The target is the DUF2087 domain-containing protein from Cohnella.

Target sequence: MNKFEERFPVTDRERSDLIQRFFPKGPDGPLSHIPKKEKRKLVVLRHLADTFEPGKRYTEKEVNEALKARFEDHATLRRNLIDYRFMDREPNGSHYWLRTTDAAERGEPERG

Starting binder, a 64-residue minibinder: GLSPEEREETREKAIEALEDIVELSEDLREMLKSGKSSEDAIKRKIREIKMSVDQFISLVKKLQ

This is the structural model for those sequences.
């Protein structure tokens, strides 16, 4: 859970309800739209981020193809995943990866 | 048939879909007023509205 999510706690029931609302054809299907309310937006972004493999590096093209299956405006989704700290990227945009826990958590000795 | 609890839940979800339709329509109105949105962006917003309308119709059909 990143620092944005910590500001908007959600129960498992709330999360399930929001996923059903914004993914009306199933949790693996298309997103209907990007929510404006930050709590809802964070739930949607976490759900999408969780489909990426931890520790794997993706090219921008690979991220785009994964996101295009979920939403037409994949560029906005990709930008939001970066801005809300679910994913990170190289400054030149060549590669993307799932972001680890924010700096407030030091991670365990064996975490990369 | 829906149980009374299922009927209540379906009504609540229909209201949420209606709220989404309203929000998306307001977005489209602002996009048109600004004149800064591309034609593709406007078409995408229209498709988002259509999807929320389809959700709403499906939920209302369950209520009869």
């Amino acid at each position: 859970m990143n620092k944005f999510e910590e500001r908007f706690p959600v129960t498992d029931r709330e999360r399930s309800d929001l996923i059903q609302r914004f993914f009306p054809k199933g949790p693996d299907g298309p997103l209907s739209h990007i929510p404006k309310k930050e709590k809802r937006k964070l739930v949607v972004l976490r759900h999408l981020a969780d489909t990426f493999e931890p520790g794997k590096r993706y090219t921008e093209k690979e991220v785009n193809e994964a996101l295009k299956a979920r939403f037409e405006d994949h560029a906005t989704l990709r930008r939001n995943l970066i801005d809300y700290r679910f994913m990170d990227r190289e400054p030149n945009g060549s590669h993307y990866w799932l972001r680890t826990t924010d700096a407030a958590e030091r991670g365990e000795p064996e975490r990369g | 048939g829906l149980s009374p609890e299922e009927r209540e839940e379906t009504r609540e979800k229909a209201i949420e879909a209606l709220e989404d339709i309203v929000e998306l329509s307001e977005d489209l109105r602002e996009m048109l007023k600004s004149g800064k949105s591309s034609e593709d962006a406007i078409k995408r917003k229209i498709r988002e509205i259509k999807m929320s309308v389809d959700q709403f119709i499906s939920l209302v059909k369950k209520l009869q």

Every structure and every verdict on binding below is computed, read from modelled complexes and not measured at the bench.

## S52K

Here S52K is examined, a swap on the binder's helix 2. Binding to the target is predicted to be enhanced by it. In the starting design, S52 comes only marginally near the target's H33. K52 packs against H33 and its side chain H-bonds to the backbone of the target's R21. The likely reason is reach: lysine is longer than serine and still polar at its tip. One cost is visible, since K52 also sits close to the like-charged R21. S52K is carried forward and defines the running best.

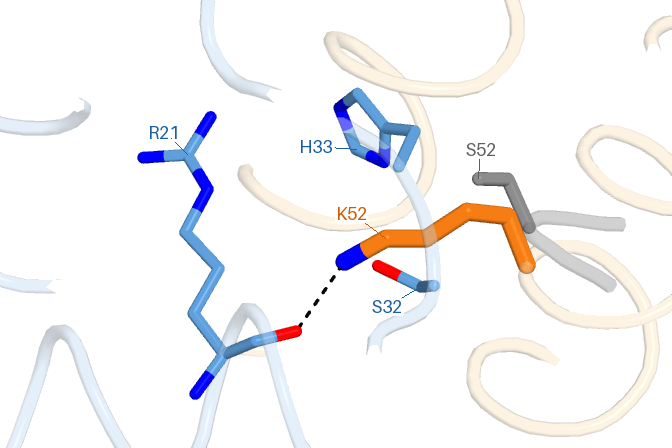
Close-up of S52K with the target's R21, S32 and H33; the old side chain is gray, the new one orange and the target's residues blue. In every panel, a dashed line is a polar contact in that particular model; the discussion ignores those that don't recur across predictions.

## D27W and E48M

D27W on helix 1 and E48M on helix 2, made together, likely give a much looser binder than the running best. D27 forms a salt bridge with the target's K36; W27 instead packs on H33, I34, F71 and D73. E48 packs on the target's H33 and F71, while M48 packs on S32. The binder also shifts in its modelled pose, and the salt bridge from the binder's R47 to the target's E72 is lost. Both swaps remove a negative charge, which may matter, but the pair cannot say which one does the harm. The running best stands.

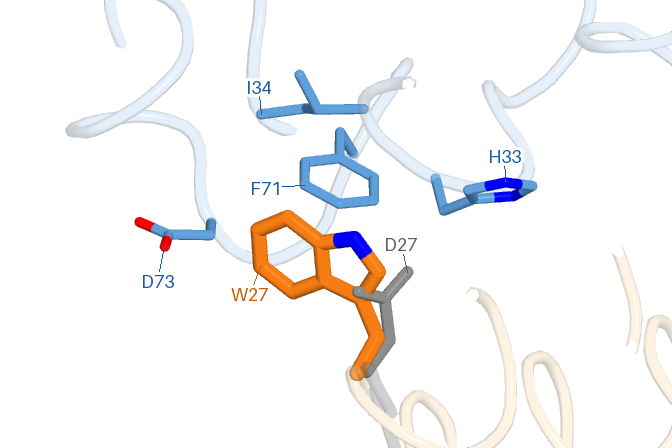
Close-up of D27W with the target's H33, I34, F71 and D73, the old binder laid onto the new pose.

## D20S

The predicted outcome of D20S, on helix 1, is a large loss of binding to the target. In the running best, D20 pairs with the target's R21 in a salt bridge and packs on H33. With S20 the model finds no dependable placement for the binder, so new contacts cannot be read. A fair inference is that serine, having no charge, leaves R21 without this partner. The swap is dropped.

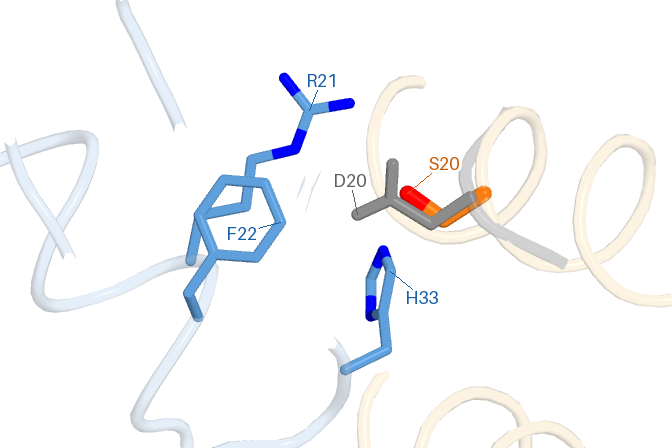
Close-up of D20S with the target's R21, F22 and H33, the variant laid onto the earlier design's pose.

## K52P

Here K52P is predicted to lower binding sharply. It revisits the helix 2 position where lysine H-bonds to the backbone of the target's R21 and packs on H33. P52 makes no lasting contact with the target. Proline's side chain has no polar group to replace lysine's, which probably contributes to the loss. Elsewhere, the binder's E19 gains a salt bridge with R21, while K13 loses its H-bond to the target's Q20. K52 stays in the running best.

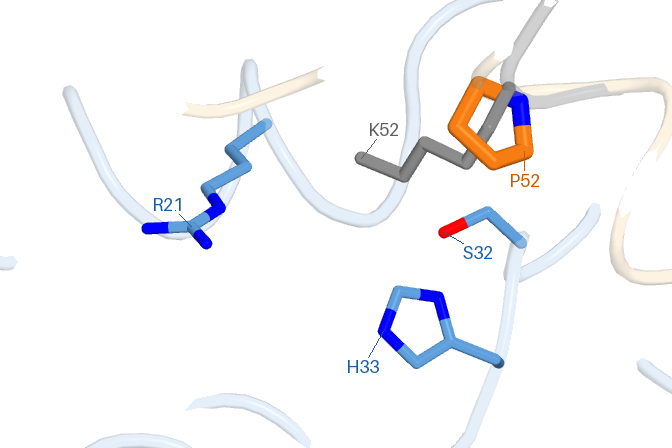
Close-up of K52P with the target's R21, S32 and H33.

## E48D

Outcome of E48D: it is predicted to destabilize the complex with the target strongly. The charge is unchanged, but aspartate is shorter than glutamate. E48 packs on the target's H33 and F71 from helix 2; D48 only grazes S32. The modelled pose shifts as well. The binder's E19 and E23 pick up new polar contacts, yet R47 loses its salt bridge with the target's E72. The shorter side chain may be what costs the packing. E48 is kept.

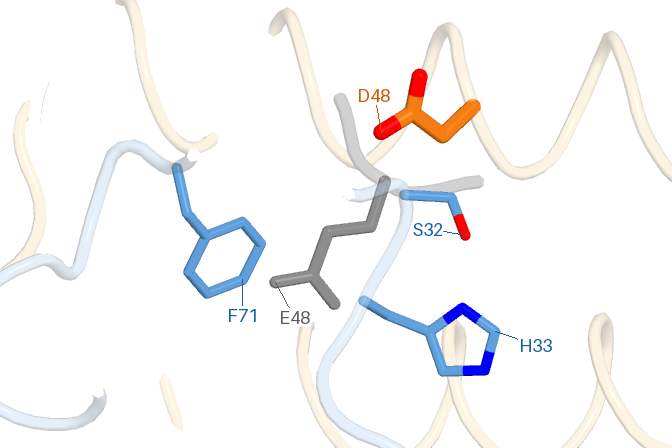
Close-up of E48D with the target's S32, H33 and F71.

## D20V

Here D20V is examined, at the helix 1 position that pairs with the target's R21 and packs on H33. Binding to the target is predicted to be greatly diminished by it. Valine is nonpolar and carries no charge, so it cannot form the salt bridge, a likely reason for the loss. As with D20S, the model offers no trustworthy pose, and what V20 touches is unknown. D20 remains.

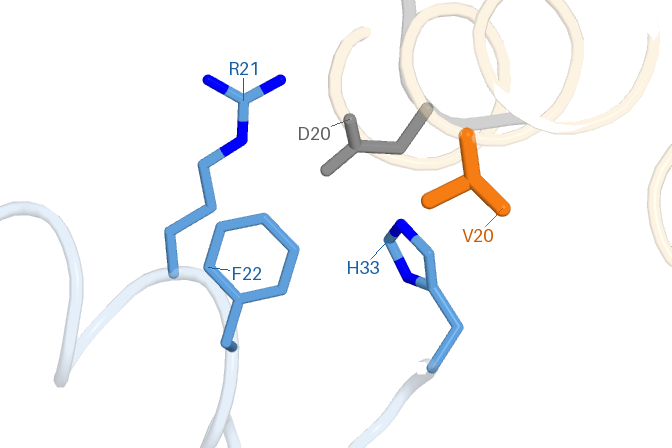
Close-up of D20V with the target's R21, F22 and H33.

## E48S

E48S likely makes the binder much looser than the running best. Serine is small and uncharged, and S48 does little more than brush the target's S32, where E48 packs on H33 and F71. The pose moves again. E23 on helix 1 gains H-bonds to H33 and to the backbone of K36, but R44 and R47 both lose their contacts with the target's E72. As with E48D, a short side chain seems unable to hold the packing on H33. The running best is unchanged.

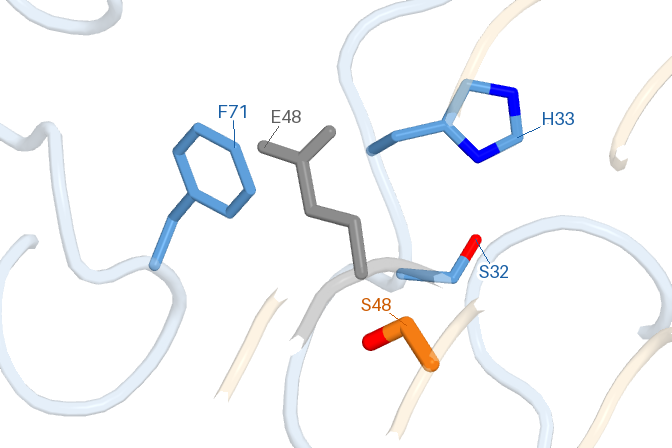
Close-up of E48S with the target's S32, H33 and F71.

## D27N and K52L

The predicted outcome of D27N with K52L is a large loss of binding to the target. D27 supplies the salt bridge with the target's K36, and K52 the H-bond to the backbone of R21. Asparagine is polar but neutral, and leucine is nonpolar, so neither can fully replace what it removes. That is a plausible reason, though the model gives no reliable pose to check it against, and the two effects cannot be separated. Neither swap is kept.

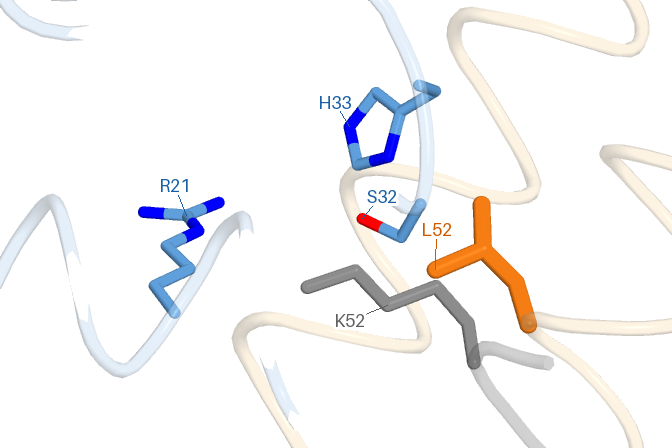
Close-up of K52L with the target's R21, S32 and H33.

## L24A

Here L24A is predicted to lower binding by a wide margin. L24, on helix 1, packs on the target's H33. Alanine is also nonpolar but much smaller, so it probably fills less of the space beside that histidine. The modelled pose is too uncertain to show what A24 does instead. L24 stays.

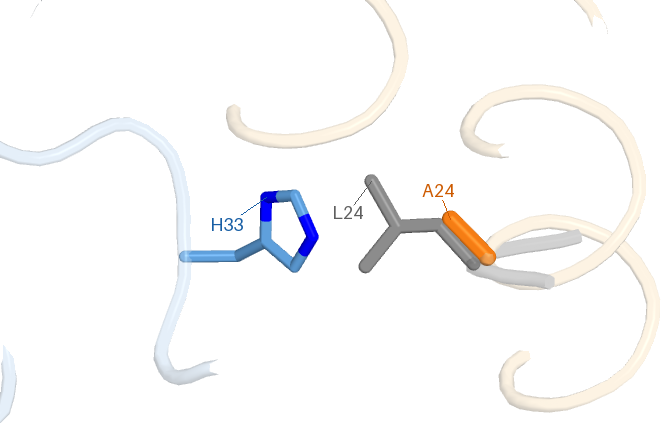
Close-up of L24A with the target's H33.

## E8I and E48Q

Outcome of E8I on helix 1 with E48Q on helix 2: together they are predicted to stabilize the complex with the target. Position 8 has no lasting target contact before or after, so the contacts don't show what I8 contributes. Q48 keeps the packing on the target's H33 but gives up F71. Glutamine is about as long as glutamate, which may be why it holds on to H33 where aspartate and serine do not. The gain belongs to the pair, and both swaps enter the running best.

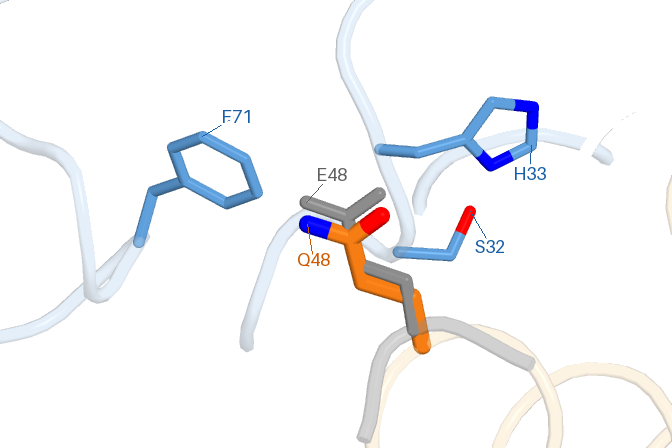
Close-up of E48Q with the target's S32, H33 and F71.

## E23Y and M51W

Here E23Y on helix 1 and M51W on helix 2 are examined together. Binding to the target is predicted to be greatly diminished by them. Both new side chains touch more of the target: Y23 adds H33 to K36, and W51 adds K25 and L31 to P24, P30 and S32. However, the binder loses two salt bridges, E9 with the target's R13 and D27 with K36. The larger aromatic side chains may disturb those pairings, but which swap is responsible is unresolved. The running best stands.

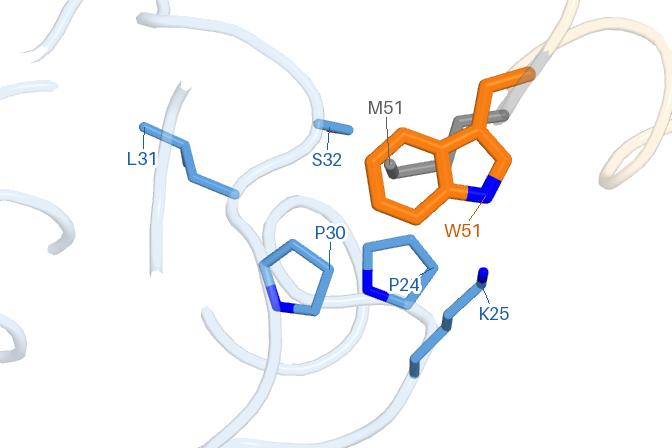
Close-up of M51W with the target's P24, K25, P30, L31 and S32.

## R47K

R47K likely makes the binder much looser than the running best. On helix 2, R47 forms a salt bridge with the target's E72. Lysine has the same positive charge, yet K47 makes no lasting contact and the pose shifts. Salt bridges to the target are also lost at E9, along with K13's H-bond to Q20. Charge alone, then, does not seem to be enough here; arginine's larger side chain may matter. R47 is retained.

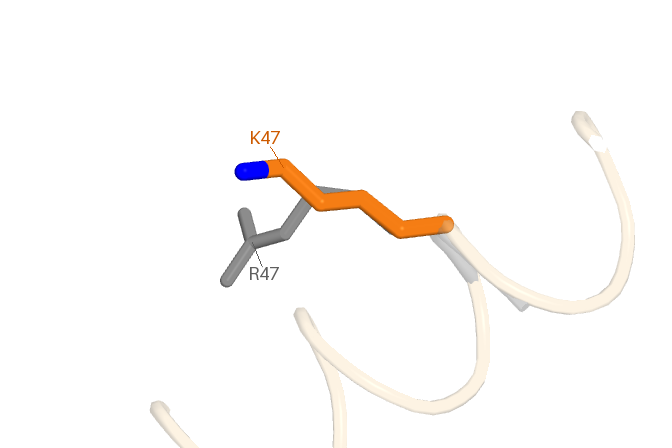
Close-up of R47K, the old binder laid onto the new pose, with no target residue close enough to be drawn.

## E23K and D27E

The predicted outcome of E23K with D27E is a large loss of binding to the target. Both positions lie on helix 1 and face the target's K36: E23 packs on it and D27 forms a salt bridge with it. E23K places a positive charge near a positive residue, so repulsion is a reasonable suspicion. D27E keeps the charge but lengthens the side chain. With no dependable pose and two swaps at once, the blame cannot be assigned. Both are dropped.

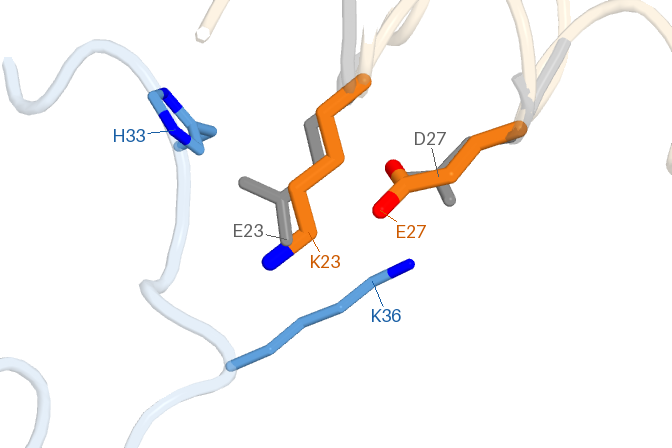
Close-up of E23K and D27E with the target's H33 and K36, the variant laid onto the earlier design's pose.

## Q55W

Here Q55W is predicted to raise binding. Q55, on helix 2, H-bonds to the backbone of the target's Q20 and packs on P24. W55 gives up that H-bond and packs on both Q20 and P24. The broad aromatic side chain probably offers more surface to the proline than glutamine does. In the same model, the binder's E23 gains a salt bridge with the target's K36. Q55W joins the running best.

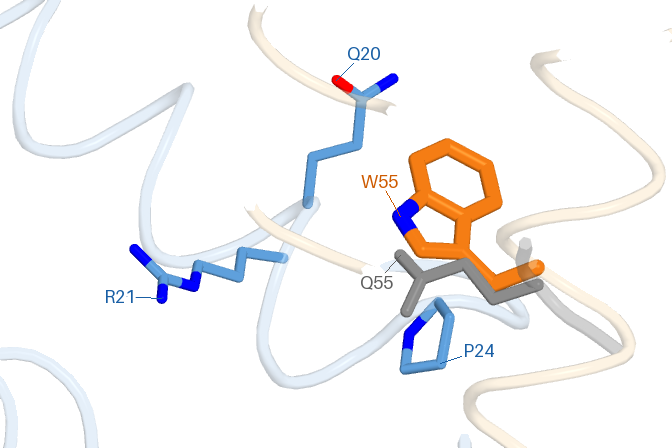
Close-up of Q55W with the target's Q20, R21 and P24.

## S37Y

Outcome of S37Y: it is predicted to leave the complex with the target about unchanged. S37 sits in the loop between the helices and has no lasting contact with the target, and neither does Y37. A bulky aromatic side chain has little to act on where no target residue is near. The swap is not carried forward.

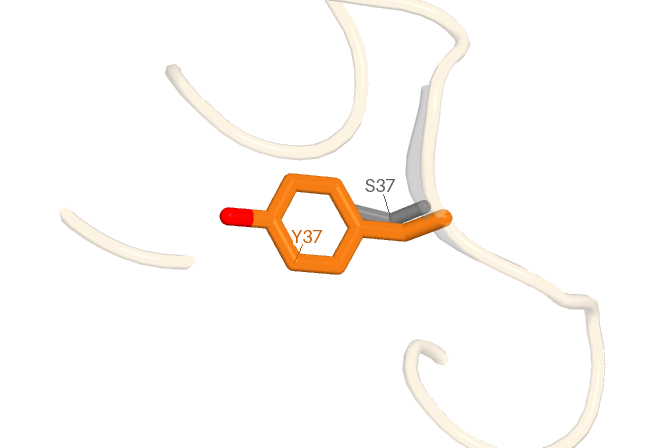
Close-up of S37Y, with no target residue close enough to be drawn.

## D27T

Here D27T is examined on its own. Binding to the target is predicted to be greatly diminished by it. D27's salt bridge with the target's K36 is gone, and T27 hardly reaches that lysine. Threonine is polar but uncharged, which likely explains the lost pairing. E23 also trades its salt bridge with K36 for an H-bond to that residue's backbone. D27 stays.

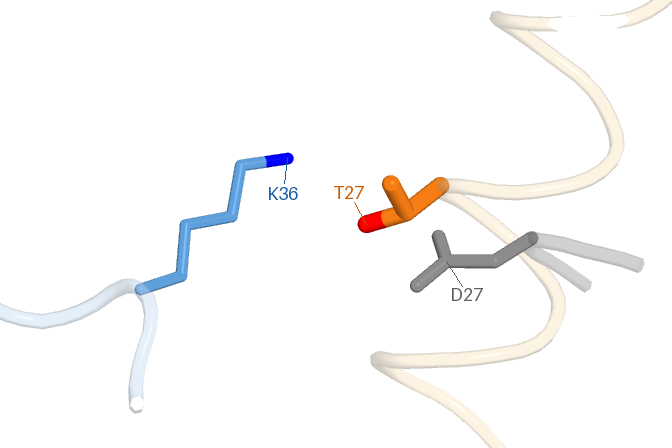
Close-up of D27T with the target's K36.

## E23L and R47I

E23L on helix 1 with R47I on helix 2 likely makes the binder much looser than the running best. E23 packs on the target's K36 and forms a salt bridge with it; R47 does the same kind of pairing with E72. L23 and I47 are uncharged, and neither keeps a lasting contact. R44 picks up a salt bridge with E72, evidently without making up the difference. The pair alone does not show how the loss divides. Neither swap is kept.

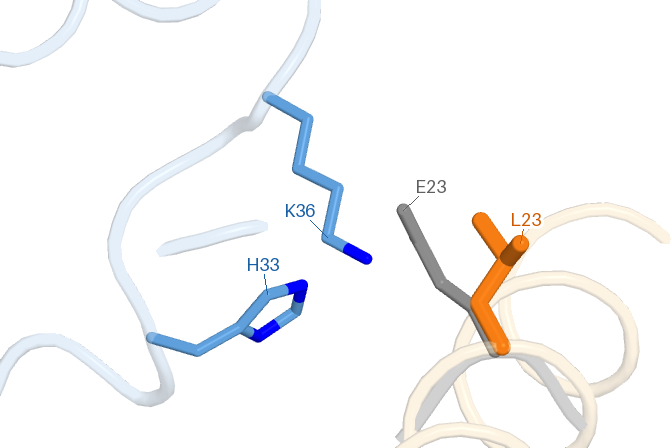
Close-up of E23L with the target's H33 and K36.

## R47I

The predicted outcome of R47I alone is a large loss of binding to the target. Its salt bridge with the target's E72 disappears, and I47 finds no steady contact in its place, as expected of a nonpolar side chain. This one swap is enough for a large loss, so the previous pair says little about E23L itself. R47 remains.

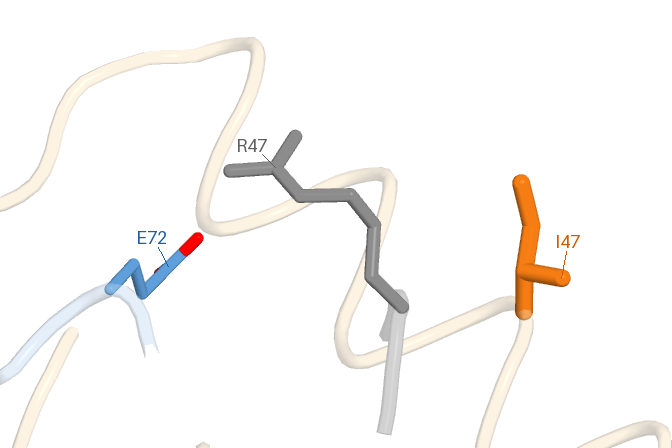
Close-up of R47I with the target's E72.

## What this target wants from a binder

The overall best is the starting design with S52K, E8I, E48Q and Q55W, predicted to bind far better than the start.

Final sequence: GLSPEERIETREKAIEALEDIVELSEDLREMLKSGKSSEDAIKRKIRQIKMKVDWFISLVKKLQ

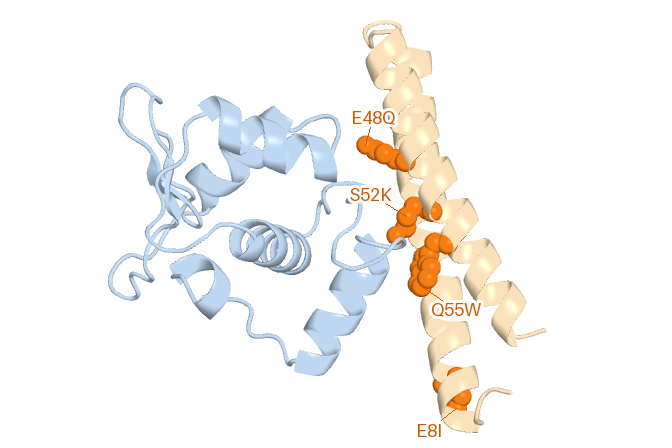
The whole final complex, target pale blue and binder pale orange, with the side chains that differ from the start as orange spheres.

The predictions favor a binder whose helix 1 offers acids to the target's basic residues. D20 pairs with R21, and neither serine nor valine substitutes for it. D27 pairs with K36, and threonine alone is costly there. E23 also meets K36, but it was only ever changed alongside another swap, so its own weight is unsettled. Between these acids, L24 should stay large and nonpolar against H33.

On helix 2, position 47 favors arginine facing E72; even lysine fares badly. Position 48 favors a side chain long enough to pack on H33: aspartate and serine fall short, while glutamine does well, though only tested with E8I. Position 52 favors a long polar side chain reaching R21's backbone, and position 55 a broad aromatic against Q20 and P24. M51 already packs on P24, P30 and S32, and the case against tryptophan there is clouded by its partner swap.

What to avoid, on these predictions, is removing a charge that pairs with the target, shortening a side chain that packs on H33, or assuming that more contacts mean tighter binding. The loop at position 37, away from the target, appears to matter little.